# Reading an antibody interface on a fungal kinase

A tryptophan on one helix of the target, a serine/threonine protein kinase from leotiomyceta, offers a broad aromatic surface to a binder. Nearby lie hydrophobic strand residues and loops carrying acidic side chains. Our binder is an antibody Fv, numbered sequentially along each chain. All structures and binding outcomes here are computed predictions, and none comes from an assay.

Target: MAFLGALESALAHLHNLGLAHNDLNPANILISETGMPVLIDFDSCRPIGQRLLHSRGTPGWTDESDSWDTSEIRHDTFAIEKIRGWLDEQLKVVGPTL

Starting Fv: VH: QVQLVQSGAEVKKPGSSVKVSCKASGGSLSAFPVSWVRQAPGQGLEWMGWIMPVLGMTNYAQKFQGRVIITADESSNTAYMELNSLKSEDTAVYYCAKPQPNSEGLYSLGSLIIFAIWGQGTMVTVSS VL: DIVLTQTPLSLPVSLGDQASISCRSSQSLLYSNGNSYLHWYLQKPGQSPKLLIYKASNRASGVPDRFSGSGSGTDFTLKISRVEAEDLGVYFCSQTFDVSPVTFGAGTKLELK

The predicted pose of the binder on its target:
């Protein structure tokens, strides 16, 4: 919950600044010493609507029906929804100790 | 350098439970995830799950869901794996393992389970 | 689940031989950052596995130069340029592209002729 919520907040902030990441996947999400997500690898990050020159995202983390011509919020929301589904399936919390 | 030292061998009857410990030294357990992997005699490696104390989260392989409980106790710097409803096919060596961090000491979601440091293993034998 | 197929399952060698072990993945393990999340371990009899190569080609600390990993995407190779007695044992590949479940190859036993 907290980790995923923080990740969603970081993406929302990026989108509010008029940018999309365009390459969100598990390898591009670090876990800080305090357990917070840190987005990395902004090589594909562009203003929303701007042409993408070299990025196609990571196969398996992109919607294959998408043209990927321009920087779009939907590239990030597709990836985060897949990460959410993956995390929800795998990370059922069972009494962790702190 | 972190080291992982596991509890001793156990002999169990079918239907019982086992709890294997994994004590860390040279580093705080809360600073890194711990995975559990098992190996039946003459067989390959089988991942069971991990705990990531900094996230307060655990993750279990589907095969073990409902039978395995992975925990950590920061005060004793020890992780535990408990396997319930034991069957003869659970006879195996059980290992704890620590992943390799990046150059800055951090882990990505994609790198949690590259196992750089392993405990010595705990033989669990399930027999009537 | 991502299936890893190792070949051969048994590789008899003489000391000093070059050895080559293959691991093939049922789907690409390549991320856009250029890394393939395929790793190699050696398990000697009676011992815990030891990490040899991570992310296809990076040697772990303390691993001799005679070990090298190559490949990308779906096809990977571990090579030993000159087999020494301490290299005998079972080699496993493992993938962490899909963080759950982690899967392993069935193993390749490197043994003397």

At the start, heavy-chain L109 in CDR-H3 nestles among target F3, P26, I29 and W86, while CDR-H2 covers target F3, I31, G35, Q90 and L91. Light-chain CDR-L1 meets the loops around target N25 and T58. Each design is compared with the baseline, the best design up to that point.

## 1. Heavy-chain M52W, N59H and Y107F

For the binder carrying heavy-chain M52W, N59H and Y107F, predicted association is strongly disfavored relative to the baseline. Originally, heavy-chain M52 rests on target I31, heavy-chain N59 on target Q90, and heavy-chain Y107 pairs backbones with target I31. The mutant cannot be placed reliably, so its contacts are unknown. Crowding by tryptophan is plausible but untested alone. The baseline stays.

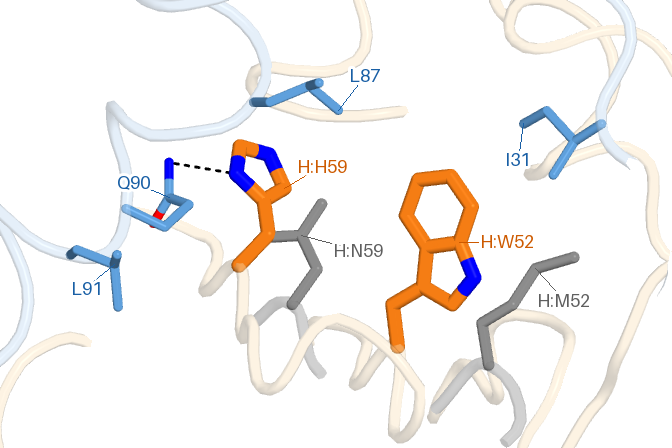
Heavy-chain N59H and M52W near target I31, Q90 and L91, with old side chains gray, new ones orange and target residues blue. Throughout, dashed lines are the polar contacts of just the one model drawn; the description keeps to bonds found in a majority of the models.

## 2. Heavy-chain T58L and light-chain T96S

The model says heavy-chain T58L with light-chain T96S strengthens the interface. In CDR-H2, threonine only grazes target Q90, L91, K92 and V94, whereas leucine settles against target L98, a hydrophobic pairing that may help. Light-chain position 96 makes no lasting contact either way. The pose shifts, and heavy-chain S108 leaves target A27. Both mutations are carried forward.

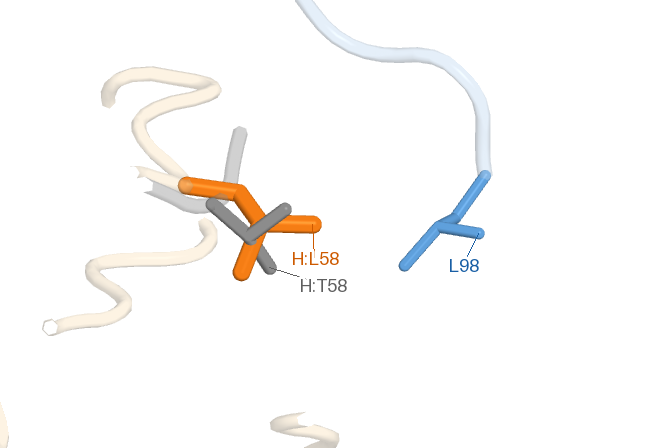
Heavy-chain T58L beside target L98, with the old binder overlaid on the new pose.

## 3. Heavy-chain G110M and L112Q

With heavy-chain G110M and L112Q, the Fv is predicted to bind much more loosely. In CDR-H3, methionine reaches target W86, but glycine's backbone hydrogen bond to target P26 disappears. Glutamine gives up leucine's contact with target I31, and the pose moves. These losses may matter jointly, and neither mutation can be blamed alone. We keep the baseline.

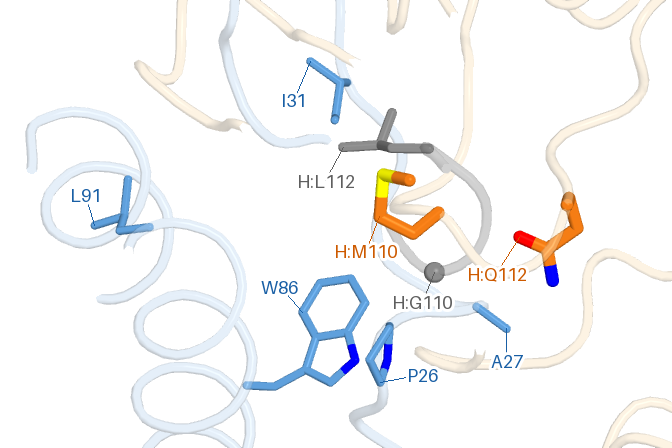
Heavy-chain G110M and L112Q near target P26, I31 and W86.

## 4. Heavy-chain V54I and S111P

Carrying heavy-chain V54I and S111P, the binder forms a predicted interaction that roughly matches the baseline's. Isoleucine covers target T34 and G35 as valine does, and neither serine nor proline holds onto the target. In a shifted pose, heavy-chain M57 gains target L87 while heavy-chain L112 loses target I31, perhaps an even trade. Neither mutation is kept.

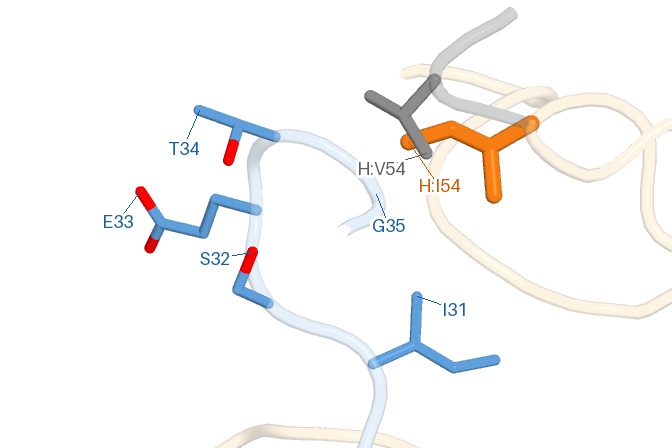
Heavy-chain V54I beside target T34 and G35.

## 5. Heavy-chain P53H, V54I and L112Q

For heavy-chain P53H, V54I and L112Q, the model expects binding to hold. Position 53 stays uninvolved, isoleucine retains target T34 and G35, and glutamine exchanges target I31 for a glancing touch on target A27. As the pose shifts, heavy-chain M57 meets target L87 and light-chain Y31 hydrogen-bonds to target N25. L112Q is therefore tolerable in some company. The baseline is unchanged.

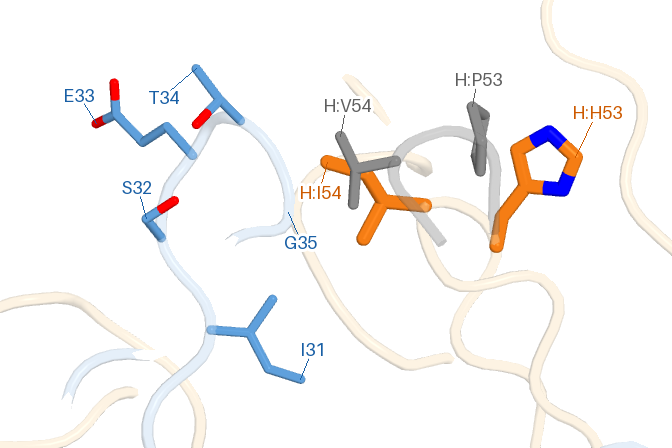
Heavy-chain V54I and P53H near the target stretch from I31 to G35.

## 6. Heavy-chain G56W and light-chain Y37F

With heavy-chain G56W and light-chain Y37F, computed association is on par with the baseline. Neither original residue contacts the target steadily. Tryptophan now lies against target L98, and phenylalanine brushes target A27. Added contact need not improve a prediction, and both mutations are dropped.

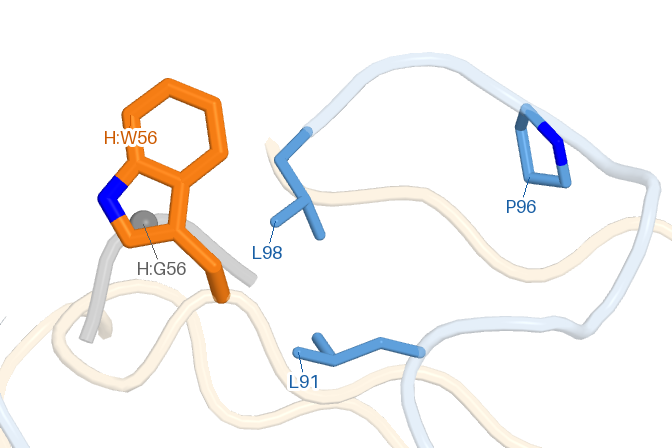
Heavy-chain G56W near target L91, P96 and L98.

## 7. Heavy-chain A31H and light-chain N33K

The model says heavy-chain A31H with light-chain N33K strengthens the interface. In CDR-H1, where alanine has no stable partner, histidine leans on target E33 and hydrogen-bonds to its backbone. In CDR-L1, lysine trades asparagine's contact with target W61 for a salt bridge to target D41. Both suit acidic loops, so either could contribute. The pair enters the baseline.

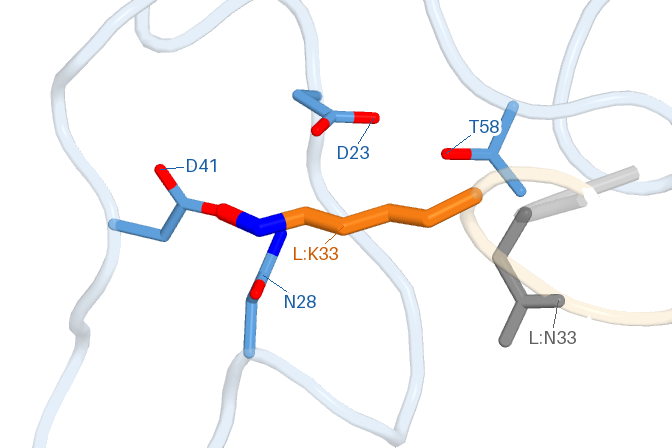
Light-chain N33K near target D23 and D41, with the old binder overlaid on the new pose.

## 8. Heavy-chain V54I and light-chain A60Y

With heavy-chain V54I and light-chain A60Y, the Fv is predicted to bind about as tightly as the baseline. Isoleucine again preserves valine's contacts with target T34 and G35, while CDR-L2 position 60 engages nothing as alanine or tyrosine. Neither is adopted.

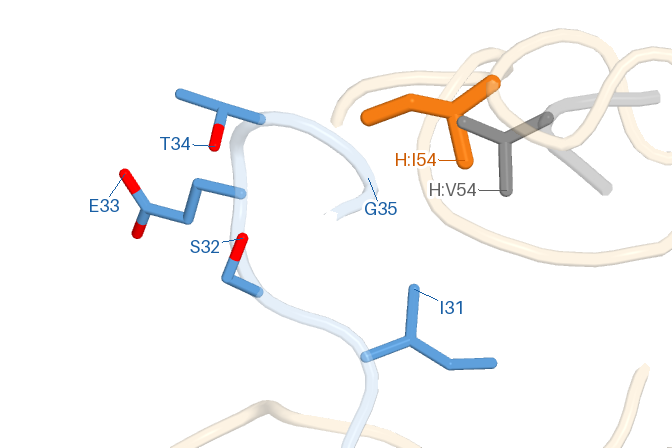
Heavy-chain V54I against the target turn containing E33, T34 and G35.

## 9. Heavy-chain W50Y and light-chain S100K

Carrying heavy-chain W50Y and light-chain S100K, the binder roughly matches the baseline in modelled strength. Tyrosine keeps tryptophan's hydrogen bond to target Q90 but not its packing. Serine skims target E89, yet lysine forms no salt bridge there. Heavy-chain L109 gains target L87 but loses its backbone bond to target P26, and light-chain Y31 hydrogen-bonds to target W61. The baseline stands.

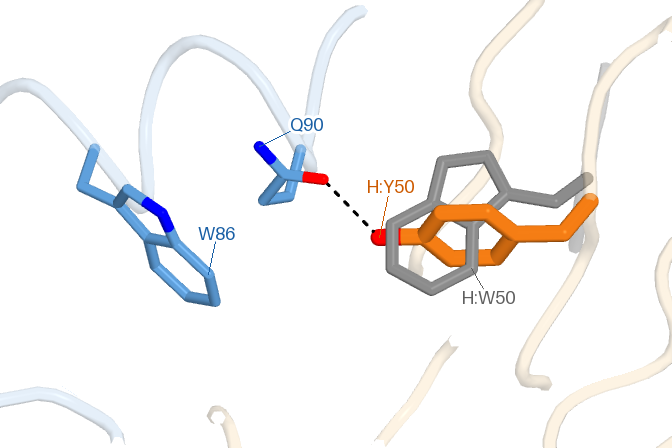
Heavy-chain W50Y near target W86 and Q90.

## 10. Heavy-chain N59R and Y107E, light-chain Y31V

For heavy-chain N59R and Y107E with light-chain Y31V, the model expects binding to fall sharply. Arginine turns faint contacts into packing against target E89 and Q90, with a salt bridge to E89. Glutamate preserves the backbone bond to target I31. Valine, however, only skims the loops where tyrosine rests on target P26 and W61, and heavy-chain V54 loses target T34. The missing ring may be costly, as may a new charge near hydrophobic strands. All three are discarded.

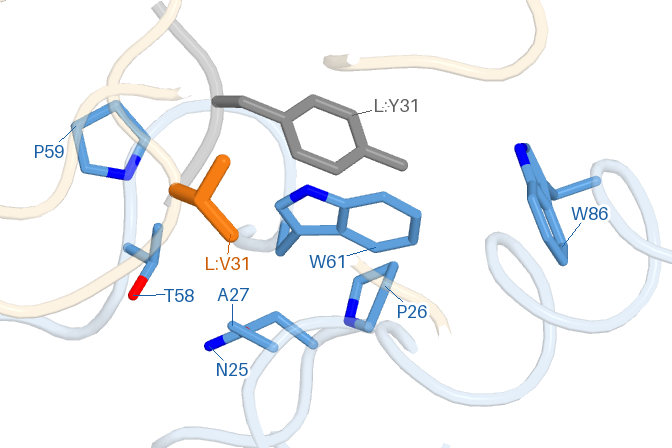
Light-chain Y31V near target P26, A27, T58 and W61.

## 11. Heavy-chain L109V and light-chain S32D

For the binder carrying heavy-chain L109V and light-chain S32D, predicted association is disfavored. Valine retains leucine's partners and backbone bonds, though it may fill the pocket less well. Aspartate rests on target N25, which serine only grazes, bringing negative charge toward an acidic region. Heavy-chain W50 loses its bond to target Q90, and heavy-chain M57 leaves target W86. New contacts from heavy-chain Q65 to target V94 and light-chain Y31 to target W86 apparently do not compensate. We keep the baseline.

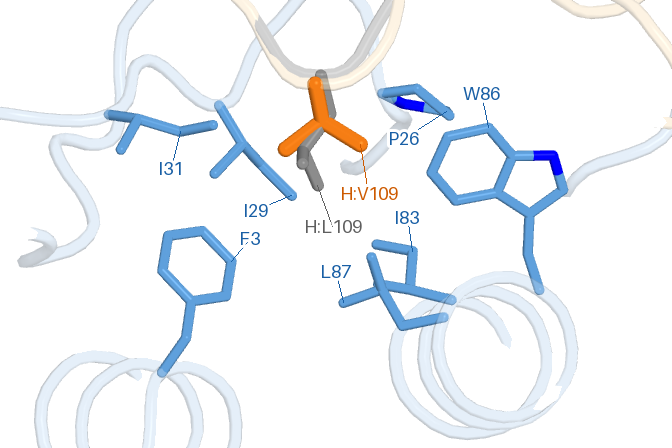
Heavy-chain L109V among target F3, P26, I29, I31 and W86.

## 12. Heavy-chain V54I, G110M and I113Q

The model says heavy-chain V54I, G110M and I113Q strengthen the interface. Isoleucine keeps target T34 and G35, and position 113 remains uninvolved. Methionine replaces glycine's backbone bond with packing against target P26 and A27. Light-chain Y31 gains a hydrogen bond to target W61, and light-chain V99 meets target Q90. Heavy-chain W50 and L109 lose bonds to target Q90 and P26 respectively, and heavy-chain M57 leaves target W86.

G110M also appears in design 3, so its effect seems to depend on context, possibly on retaining heavy-chain L112. All three mutations are carried forward.

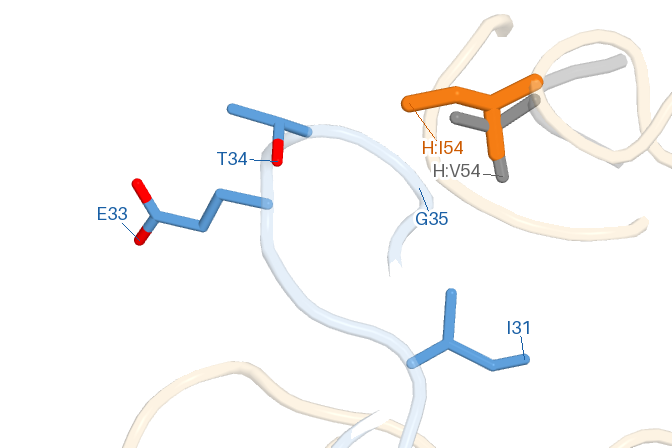
Heavy-chain V54I near target I31, T34 and G35.

## 13. Heavy-chain L55V and L58Y

With heavy-chain L55V and L58Y, predicted binding is about as tight as the baseline's. Valine keeps target F3, I31 and G35. Tyrosine moves the backbone bond at position 58 from target Q90 to K92 and lies along target K92 and V94. Heavy-chain M57 gains target F3, while light-chain K33 loses packing against target D41. Neither mutation is kept.

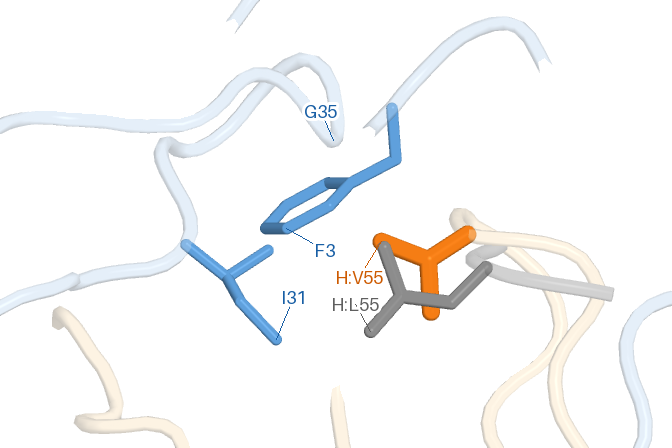
Heavy-chain L55V beside target F3, I31 and G35.

## 14. Heavy-chain L55Y and light-chain V99Y

Carrying heavy-chain L55Y and light-chain V99Y, the binder forms a much weaker predicted interaction. The heavy-chain tyrosine retains leucine's partners and hydrogen-bonds to the backbone of target G35. The CDR-L3 tyrosine retains target W86 and Q90, adding a bond from its backbone to Q90. Heavy-chain N59 also bonds to target Q90, while light-chain K33 loses packing against target D41. These contacts do not explain the drop, though bulky rings might strain the fit. The baseline stays.

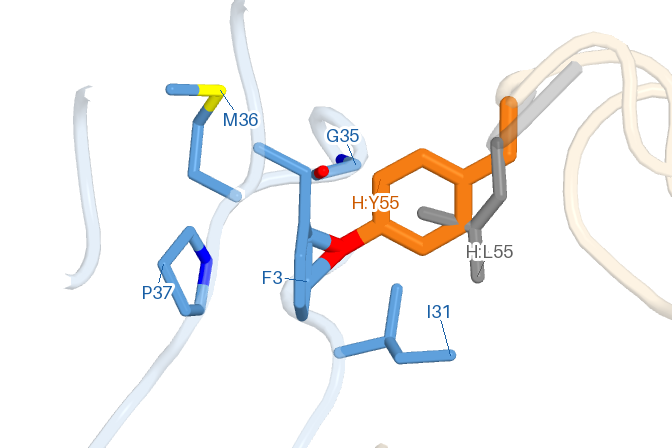
Heavy-chain L55Y near target F3, I31 and G35.

## 15. Heavy-chain M57S and Y107I

For heavy-chain M57S and Y107I, the model expects binding to rise. Serine replaces methionine's packing against target Q90 and L91 with a hydrogen bond to the L91 backbone. Isoleucine preserves the backbone pairing with target I31. Heavy-chain H31 and F32 gain packing against target E33, and heavy-chain L106 reaches target V38. Packing is lost between heavy-chain L55 and target G35, heavy-chain L112 and target I31, and light-chain K33 and target D41. The gain may reflect this broader resettling, and both mutations are kept.

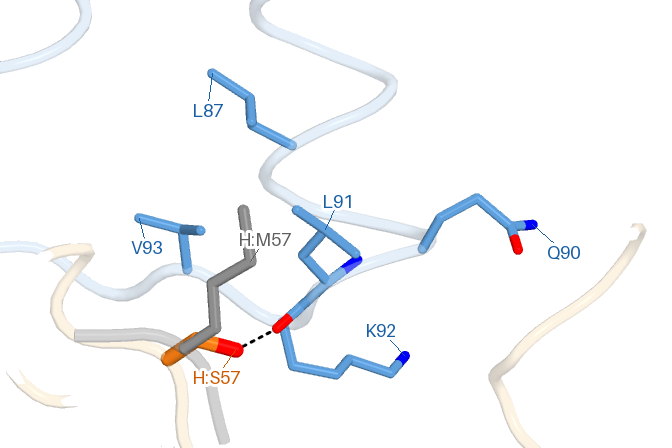
Heavy-chain M57S near target Q90, L91 and K92.

## What the target favors

Design 15 is the best overall, with a confidently modelled interface and far better predicted binding than the start. It carries heavy-chain A31H, V54I, M57S, T58L, Y107I, G110M and I113Q, plus light-chain N33K and T96S.

Final Fv: VH: QVQLVQSGAEVKKPGSSVKVSCKASGGSLSHFPVSWVRQAPGQGLEWMGWIMPILGSLNYAQKFQGRVIITADESSNTAYMELNSLKSEDTAVYYCAKPQPNSEGLISLMSLQIFAIWGQGTMVTVSS VL: DIVLTQTPLSLPVSLGDQASISCRSSQSLLYSKGNSYLHWYLQKPGQSPKLLIYKASNRASGVPDRFSGSGSGTDFTLKISRVEAEDLGVYFCSQSFDVSPVTFGAGTKLELK

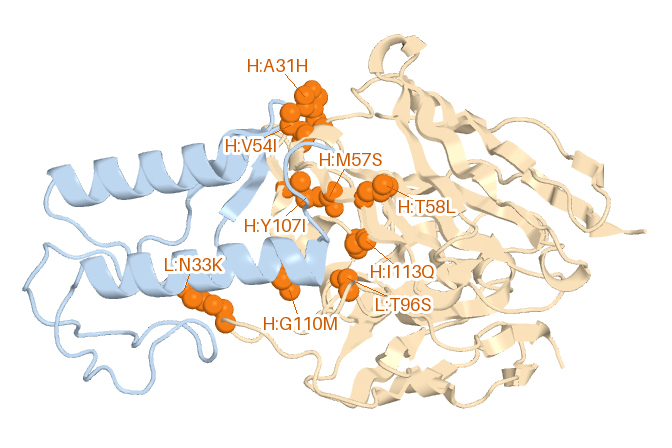
The final complex, with the target pale blue, the binder pale orange and side chains that differ from the start as orange spheres.

The predictions favor a hydrophobic core: heavy-chain L109 among target F3, P26, I29, I31 and W86, M110 beside it, and moderately sized heavy-chain residues at 52, 54 and 55 over target F3, I31, T34 and G35. Heavy-chain positions 107 and 109 anchor this core through backbone bonds to target I31 and I29.

Around it, the predictions favor matched polar groups: heavy-chain H31 at target E33, a small hydrogen-bonding residue at heavy-chain 57, and light-chain K33 between target D23 and D41. The aromatic light-chain Y31 suits target W61.

Because mutations come in groups, the cautions are tentative. The disfavored designs include those that enlarge heavy-chain 52 or 55 or light-chain 99 to an aromatic, shrink heavy-chain L109 or light-chain Y31, or place an acid at heavy-chain 107 or light-chain 32.